Side-chain swaps in a minibinder against a PH domain-containing protein

The target is a PH domain-containing protein, or possibly one domain of it: MKRVVAKFFVTAEGAEPVKEWLKSLDKADRHRVGADIATVEFGWPVGMPTCRPIRDGVREVRSSIKDGNVEARTYFGIDDGIMLLLHGEEGKDGQQEAIKLAVKRWKEHLERSKRLRKFEKRTKK

The starting design is a 77-residue minibinder: NELEAALLEDEEDYKAFGKILMETLLKHLEAAKKASPSQKEKFAQLIEEVKAANLEPKEEVEFLQKILSEYRDIMNQ

The site centers on a target helix running from basic Lys27, Arg30 and Arg32, past small Gly34 and Ala35, to Phe42. Nearby are the target's N-terminus, a strand carrying Phe8 and a loop containing Trp44 to Pro49. The binder meets this surface with helices 1, 2 and 4. All structures and binding outcomes here are computer predictions, not measurements.

The first mutant carries L7R in helix 1, where Leu7 rests against the target's Arg30 and Gly34. Predicted binding is much weaker than for the starting design, which remains the running best. The arginine loses Gly34 and puts a positive charge beside Arg30, so repulsion is a likely cause.

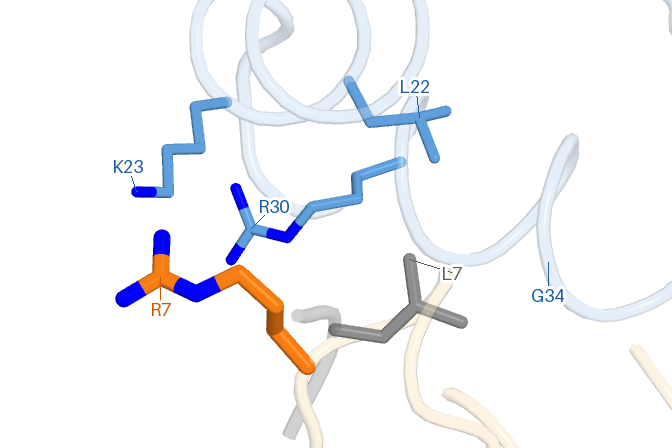
L7R, with the old side chain in gray, the new one in orange and target residues, including Arg30 and Gly34, in blue. Here and below, any dashes link polar atoms that lie close in one sampled model; the description keeps to bonds found in a majority of the models.

F17N changes helix 2, whose Phe17 lies across the target's His31, Gly34 and Ala35. The mutant comes out behind in the prediction. Asn17 hydrogen-bonds to His31 but no longer reaches the small residues, which probably leave a shallow surface that a broad ring covers better.

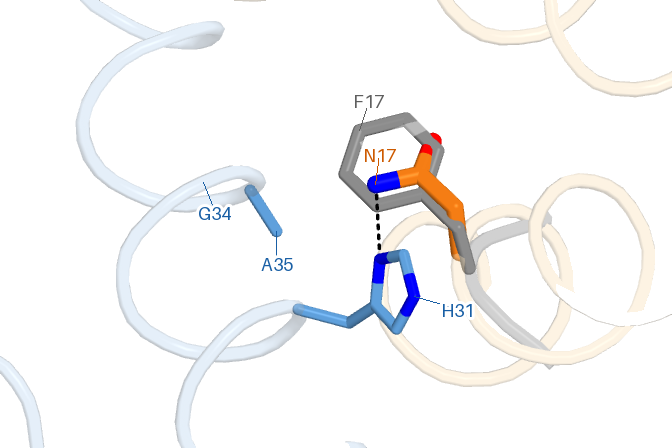
F17N beside target His31, Gly34 and Ala35.

In helix 4, R72V replaces an arginine that touches the target's Gly43, Trp44 and similarly charged Arg3. The result is a predicted loss. Val72 keeps Arg3 and Gly43 and trades Trp44 for Val46. The arginine's reach or polar tip seems to be worth more than relief from the nearby charge.

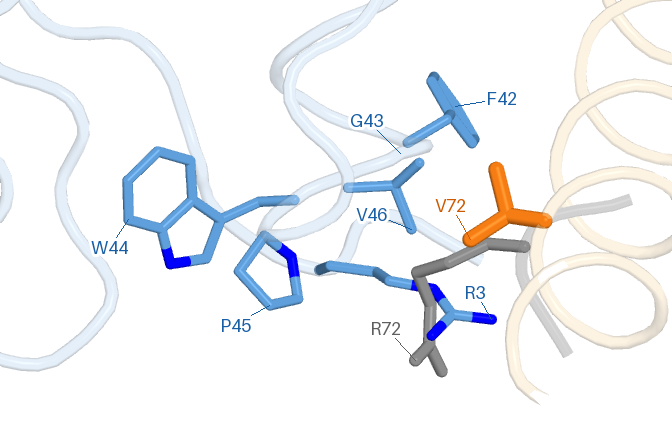
R72V with target Arg3 and the stretch from Phe42 to Val46.

F17R puts a long, charged side chain in place of the ring over the target's His31, Gly34 and Ala35. The modelled interaction gets weaker. Arg17 reaches Gly34 and Ala35 but gives up His31, suggesting that length is no substitute for a flat, nonpolar face.

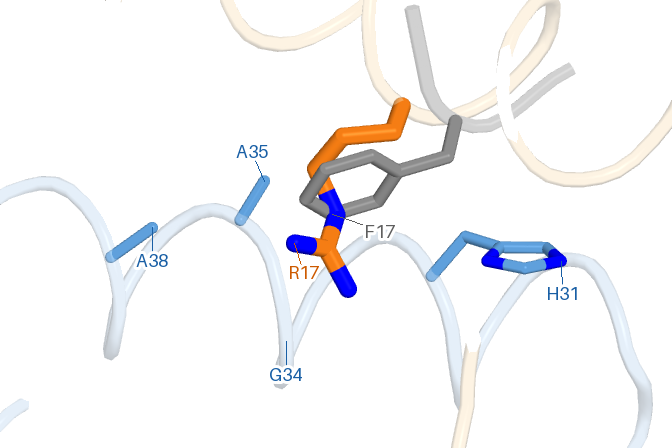
F17R near target His31, Gly34, Ala35 and Ala38.

The next mutant is L3H+L8V+F17I. Leu3 nestles against the target's Ala6, Phe8 and Ile37, Leu8 in a loop only grazes His31, and Phe17 covers His31, Gly34 and Ala35. The combination falls far behind in the prediction. His3 keeps the leucine's partners and hydrogen-bonds to target Glu41, Val8 makes no lasting contact, and Ile17 retains only His31. Lost coverage and a polar ring in a greasy spot could both contribute, but their effects cannot be separated.

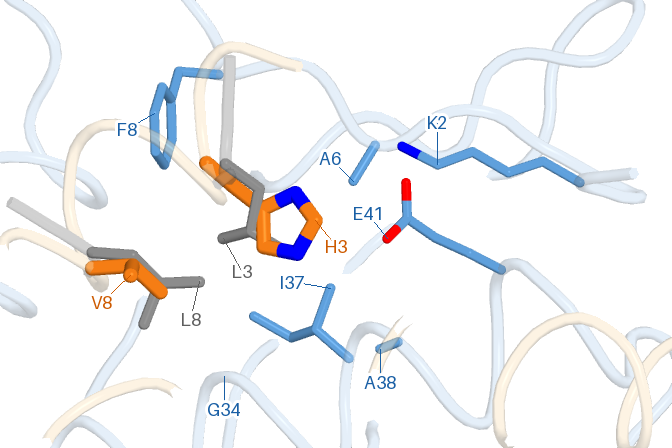
L3H and L8V, with target residues including Ala6, Phe8, Ile37 and Glu41.

S69I alters a helix 4 serine that hydrogen-bonds to the backbone of target Met1 and, through its own backbone, to target Arg3. Predicted binding is stronger, and this mutant becomes the running best. Ile69 lies against the target's Met1, Lys2 and Phe42. Burying nonpolar surface there probably outweighs the serine's hydrogen bonds, even though binder Glu23 and Thr24 also lose their links to target Arg32.

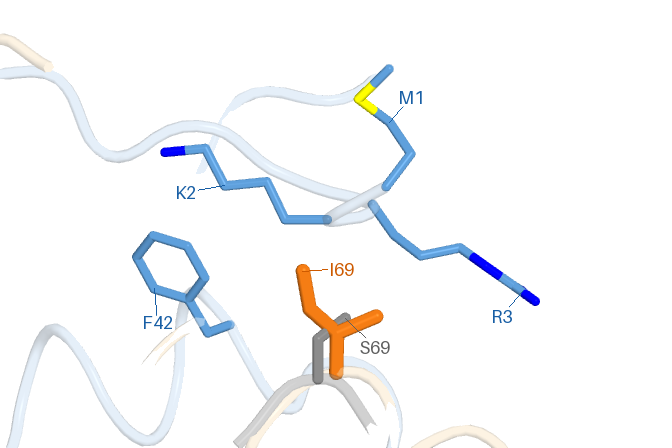
S69I among target Met1, Lys2, Arg3 and Phe42.

On that background comes D10N+E49Q+L68I. Asp10, in a loop, brushes the target's Lys27, Glu49 in helix 3 has no regular partner on the target, and Leu68 in helix 4 sits on the target's Thr39 and Phe42. The set brings a predicted gain, and all three swaps join S69I in the running best. Ile68 keeps the same neighbors, while Asn10 and Gln49 make no lasting target contact. Binder Phe17 regains target His31, but the contacts do not single out a responsible swap.

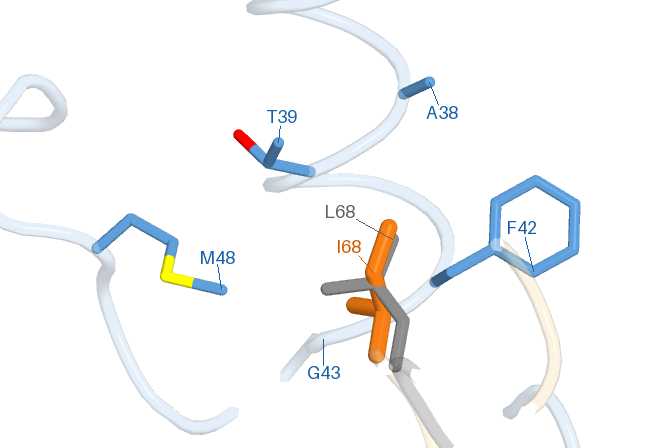
L68I with target Thr39, Phe42 and their neighbors.

T24I replaces a helix 2 threonine that, in the running best, hydrogen-bonds to the target's Arg32. Predicted binding is about the same, and the swap is not kept. Ile24 leans on target Ala35 and Thr39 instead, apparently an even exchange of a polar contact for nonpolar ones.

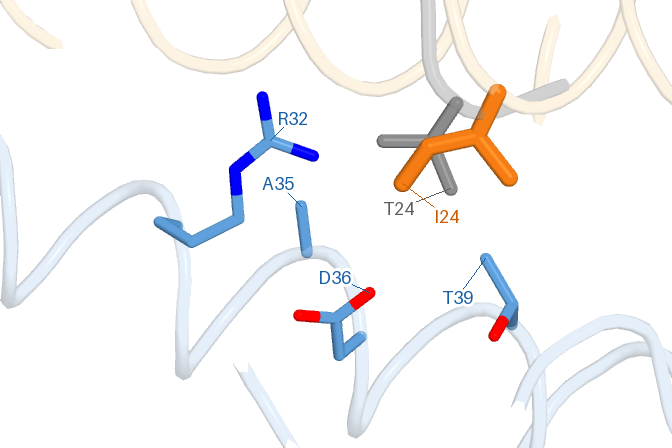
T24I facing target Arg32, Ala35, Asp36 and Thr39.

D13T changes an aspartate in helix 2 that touches the target's His31 and forms a salt bridge with its Lys27. The predicted loss is large. Thr13 holds only His31, and helix 1 loses contacts with target Lys7 and Phe8. A negative charge facing this basic patch may help to position the whole binder.

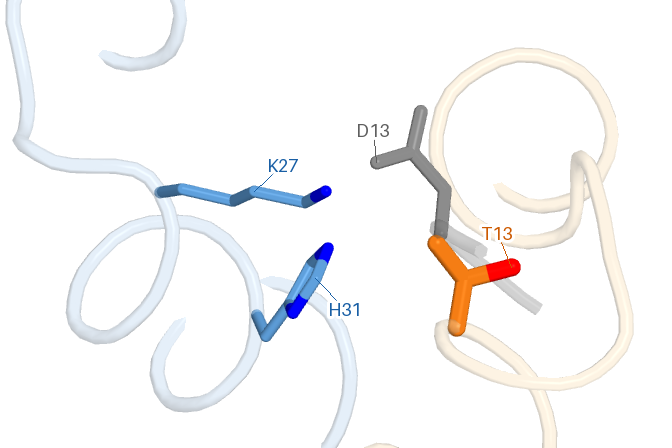
D13T next to target Lys27 and His31.

R72L removes an arginine that now hydrogen-bonds to the backbone of target Met1 and stretches along the target from Gly43 to Val46. The swap is predicted to destabilize the complex greatly. No reliable bound arrangement emerges, so the leucine's contacts are unknown. Like valine, it lacks the length and hydrogen-bonding tip that probably matter here.

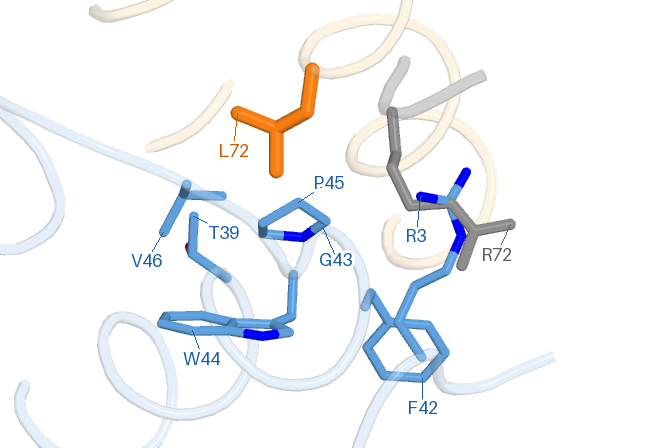
R72L shown with target Arg3, Gly43, Trp44, Pro45 and Val46.

A6G takes the methyl group from the binder's Ala6, which touches the target's Phe8 and Lys19. The modelled interaction weakens. Gly6 only skims target Lys19 and Lys23. Losing the contact with Phe8 is a plausible cause, and glycine's flexibility may also loosen helix 1.

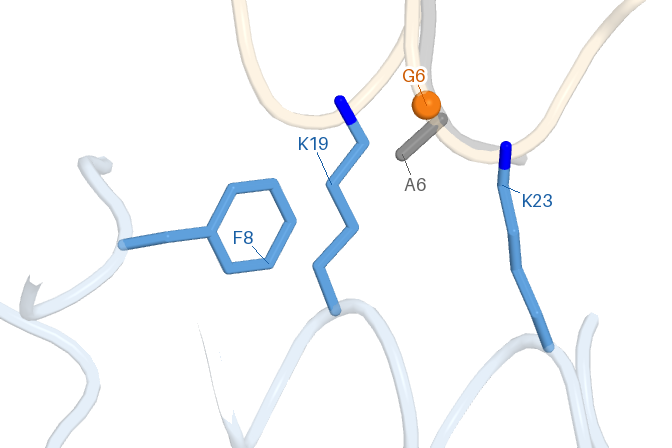
A6G near target Phe8, Lys19 and Lys23.

L3Y brings an aromatic ring to the spot where Leu3 meets the target's Ala6, Phe8 and Ile37. The mutant comes out level in the prediction and is set aside. Tyr3 keeps those partners and reaches target Leu85, while binder Glu2 loses its salt bridge to target Lys7. The pocket seems to accept extra bulk without rewarding it.

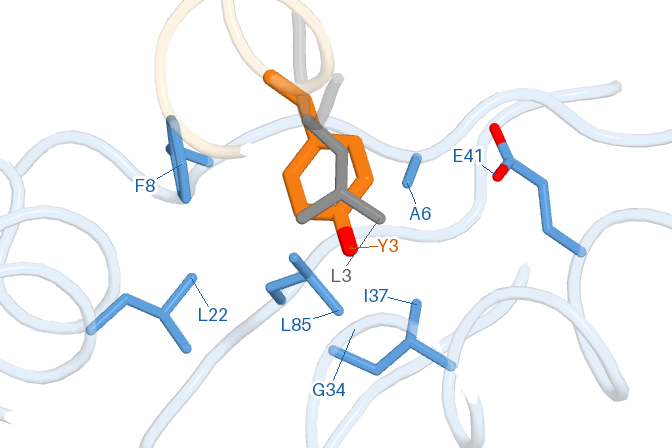
L3Y among target Ala6, Phe8, Ile37 and Leu85.

E2K+L3E+R72E changes charges at both ends of the binder. Glu2 pairs with the target's Lys7, Leu3 occupies the pocket by its Phe8, and Arg72 lies along its Trp44 loop. Predicted binding is far weaker, and the binder cannot be placed with any certainty. Breaking a salt bridge, burying a charge and removing the arginine are all possible causes.

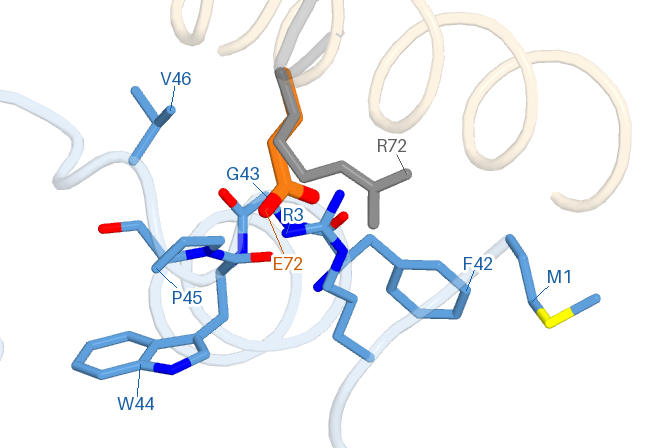
R72E, with the mutant laid onto the earlier design's pose, near target Met1, Arg3 and Phe42 to Val46.

In E12D+T24I+N54D, Thr24 is the hydrogen-bond partner of target Arg32, while Glu12 in helix 2 and Asn54 in a loop have no lasting target contact. The prediction is essentially unchanged, so the running best stands. Ile24 touches the target's Arg32, Ala35 and Thr39, and neither new aspartate engages the target, in keeping with the neutral result of T24I alone.

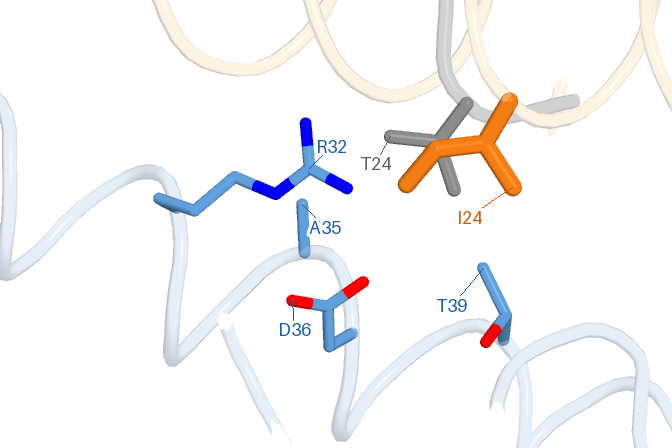
T24I in this combination, with target Arg32, Ala35, Asp36 and Thr39.

F17T+T24Q+I69V alters the ring over the target's His31, Gly34 and Ala35, the threonine bonded to its Arg32, and the isoleucine against its Met1, Lys2 and Phe42. The modelled interaction gets much weaker. Thr17 hardly reaches the target, Gln24 hydrogen-bonds to target Asp36, and Val69 keeps only Phe42. Shrinking two nonpolar contacts at once is a likely reason, though each swap's share is unknown.

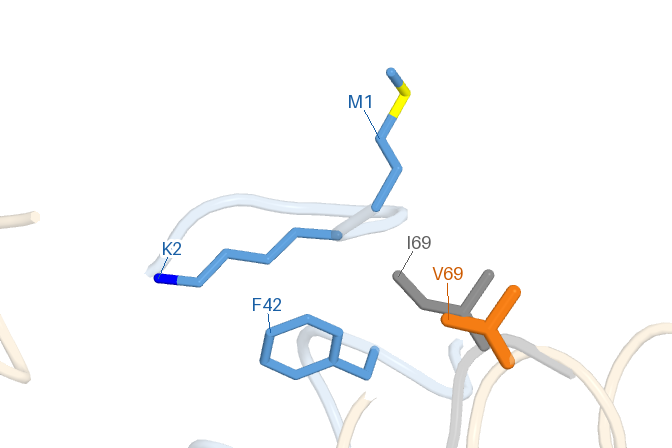
I69V beside target Met1, Lys2 and Phe42.

D13E adds one carbon to the acidic side chain that meets the target's Lys27 and His31. Predicted binding holds steady, and the aspartate stays in the running best. Glu13 still touches both residues but moves its salt bridge to target Arg30. Set beside D13T, this suggests that the charge matters more than the exact partner.

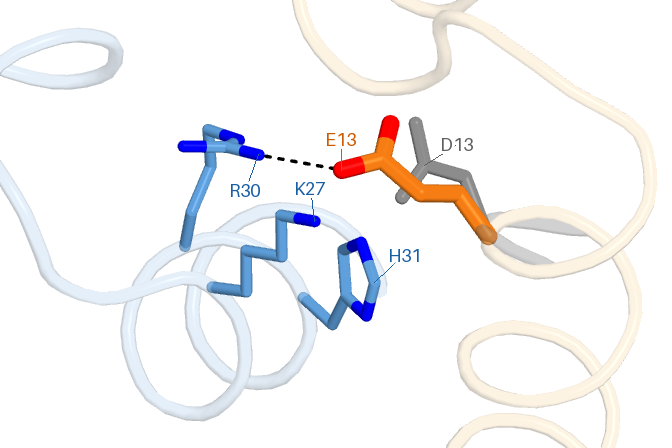
D13E with target Lys27, Arg30 and His31.

L3N places a small amide where leucine contacts the target's Ala6, Phe8 and Ile37. This is predicted to destabilize the complex. Asn3 leaves those partners for glancing contact with target Gly34, Ala38 and Glu41, and binder Glu2 loses target Lys7 and Phe8. A polar side chain presumably cannot hold helix 1 in this nonpolar pocket.

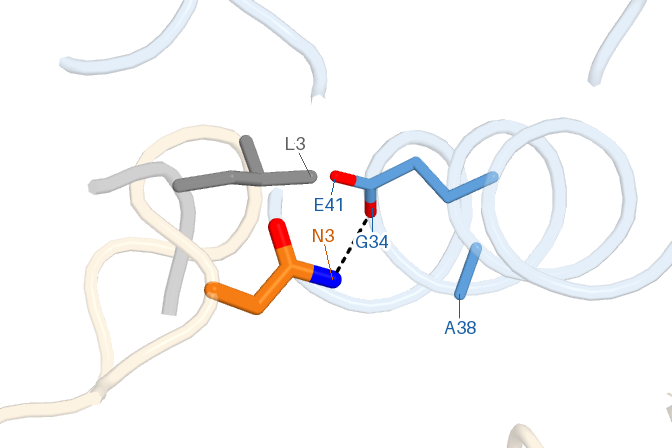
L3N, with the old binder laid onto the new pose, near target Gly34, Ala38 and Glu41.

E4F+T24I+N76L makes three polar positions hydrophobic. Glu4 in helix 1 has no regular target partner, Thr24 bonds to target Arg32, and Asn76 in helix 4 grazes target Pro45 and Val46. There is no clear predicted gain or loss, and the swaps are dropped. Phe4 meets the target's Phe42, Ile24 its Ala35 and Thr39, and Leu76 its Met1, Pro45 and Val46. However, binder Leu3 slips off target Ala6 and Phe8, and Ile69 off Met1, so the new contacts may merely displace old ones.

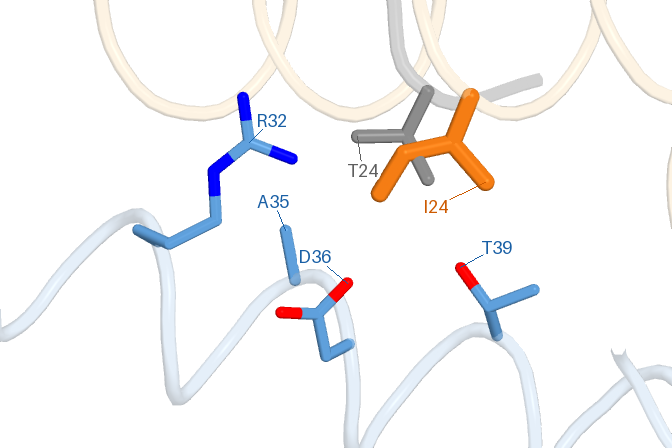
T24I in this mutant, alongside target Arg32, Ala35, Asp36 and Thr39.

Y71F removes the hydroxyl from a helix 4 tyrosine resting on the target's Val46 and Met48. The modelled interaction is about as strong as before, and the tyrosine is retained. Phe71 keeps Met48 but not Val46, so the hydroxyl appears to contribute little.

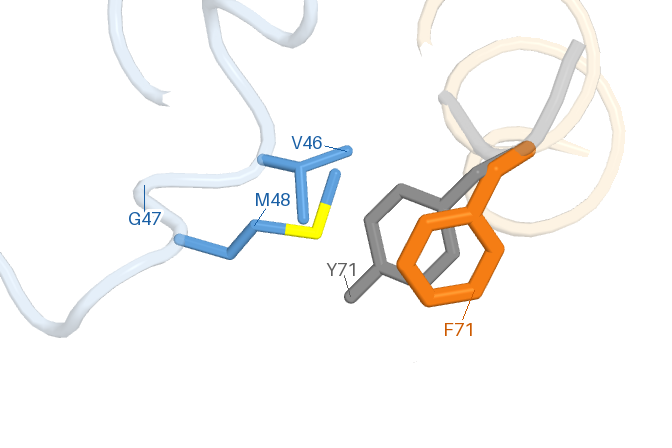
Y71F beside target Val46, Gly47 and Met48.

The best design overall carries D10N+E49Q+L68I+S69I, and its predicted binding is much stronger than that of the starting design. Its sequence is: NELEAALLENEEDYKAFGKILMETLLKHLEAAKKASPSQKEKFAQLIEQVKAANLEPKEEVEFLQKIIIEYRDIMNQ

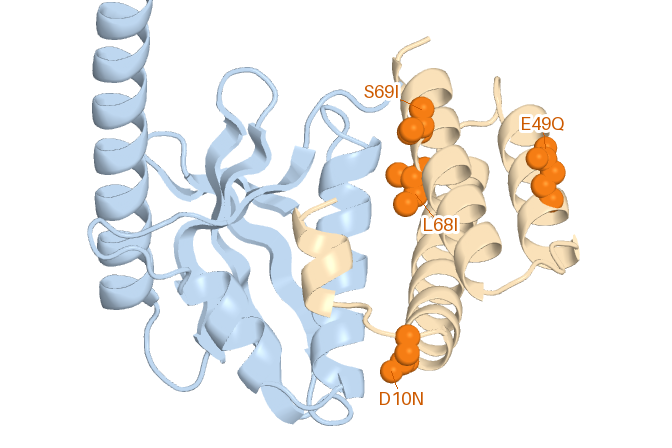
The final complex, with the target in pale blue, the binder in pale orange and the side chains changed from the start as orange spheres.

Against this target, the predictions favor nonpolar contacts from all three facing helices. Binder position 3 suits leucine or tyrosine in the pocket by target Phe8 and Ile37, supported by alanine at 6 and leucine at 7. Position 17 does best with phenylalanine over target His31, Gly34 and Ala35. Isoleucine at 69, against target Met1, Lys2 and Phe42, is the only predicted gain traced to a single swap, since isoleucine at 68 arrives with two other changes.

The predictions also favor an acidic residue at binder position 13, facing target Lys27 and Arg30, and arginine at 72 along the target's Trp44 loop, despite the like charge nearby. Positions 24 and 71 tolerate the more hydrophobic side chains tried, without benefit. The changes to avoid, by these predictions, are a positive charge at 7, glycine at 6, a small polar residue at 3, and loss of the acid at 13, the ring at 17 or the arginine at 72.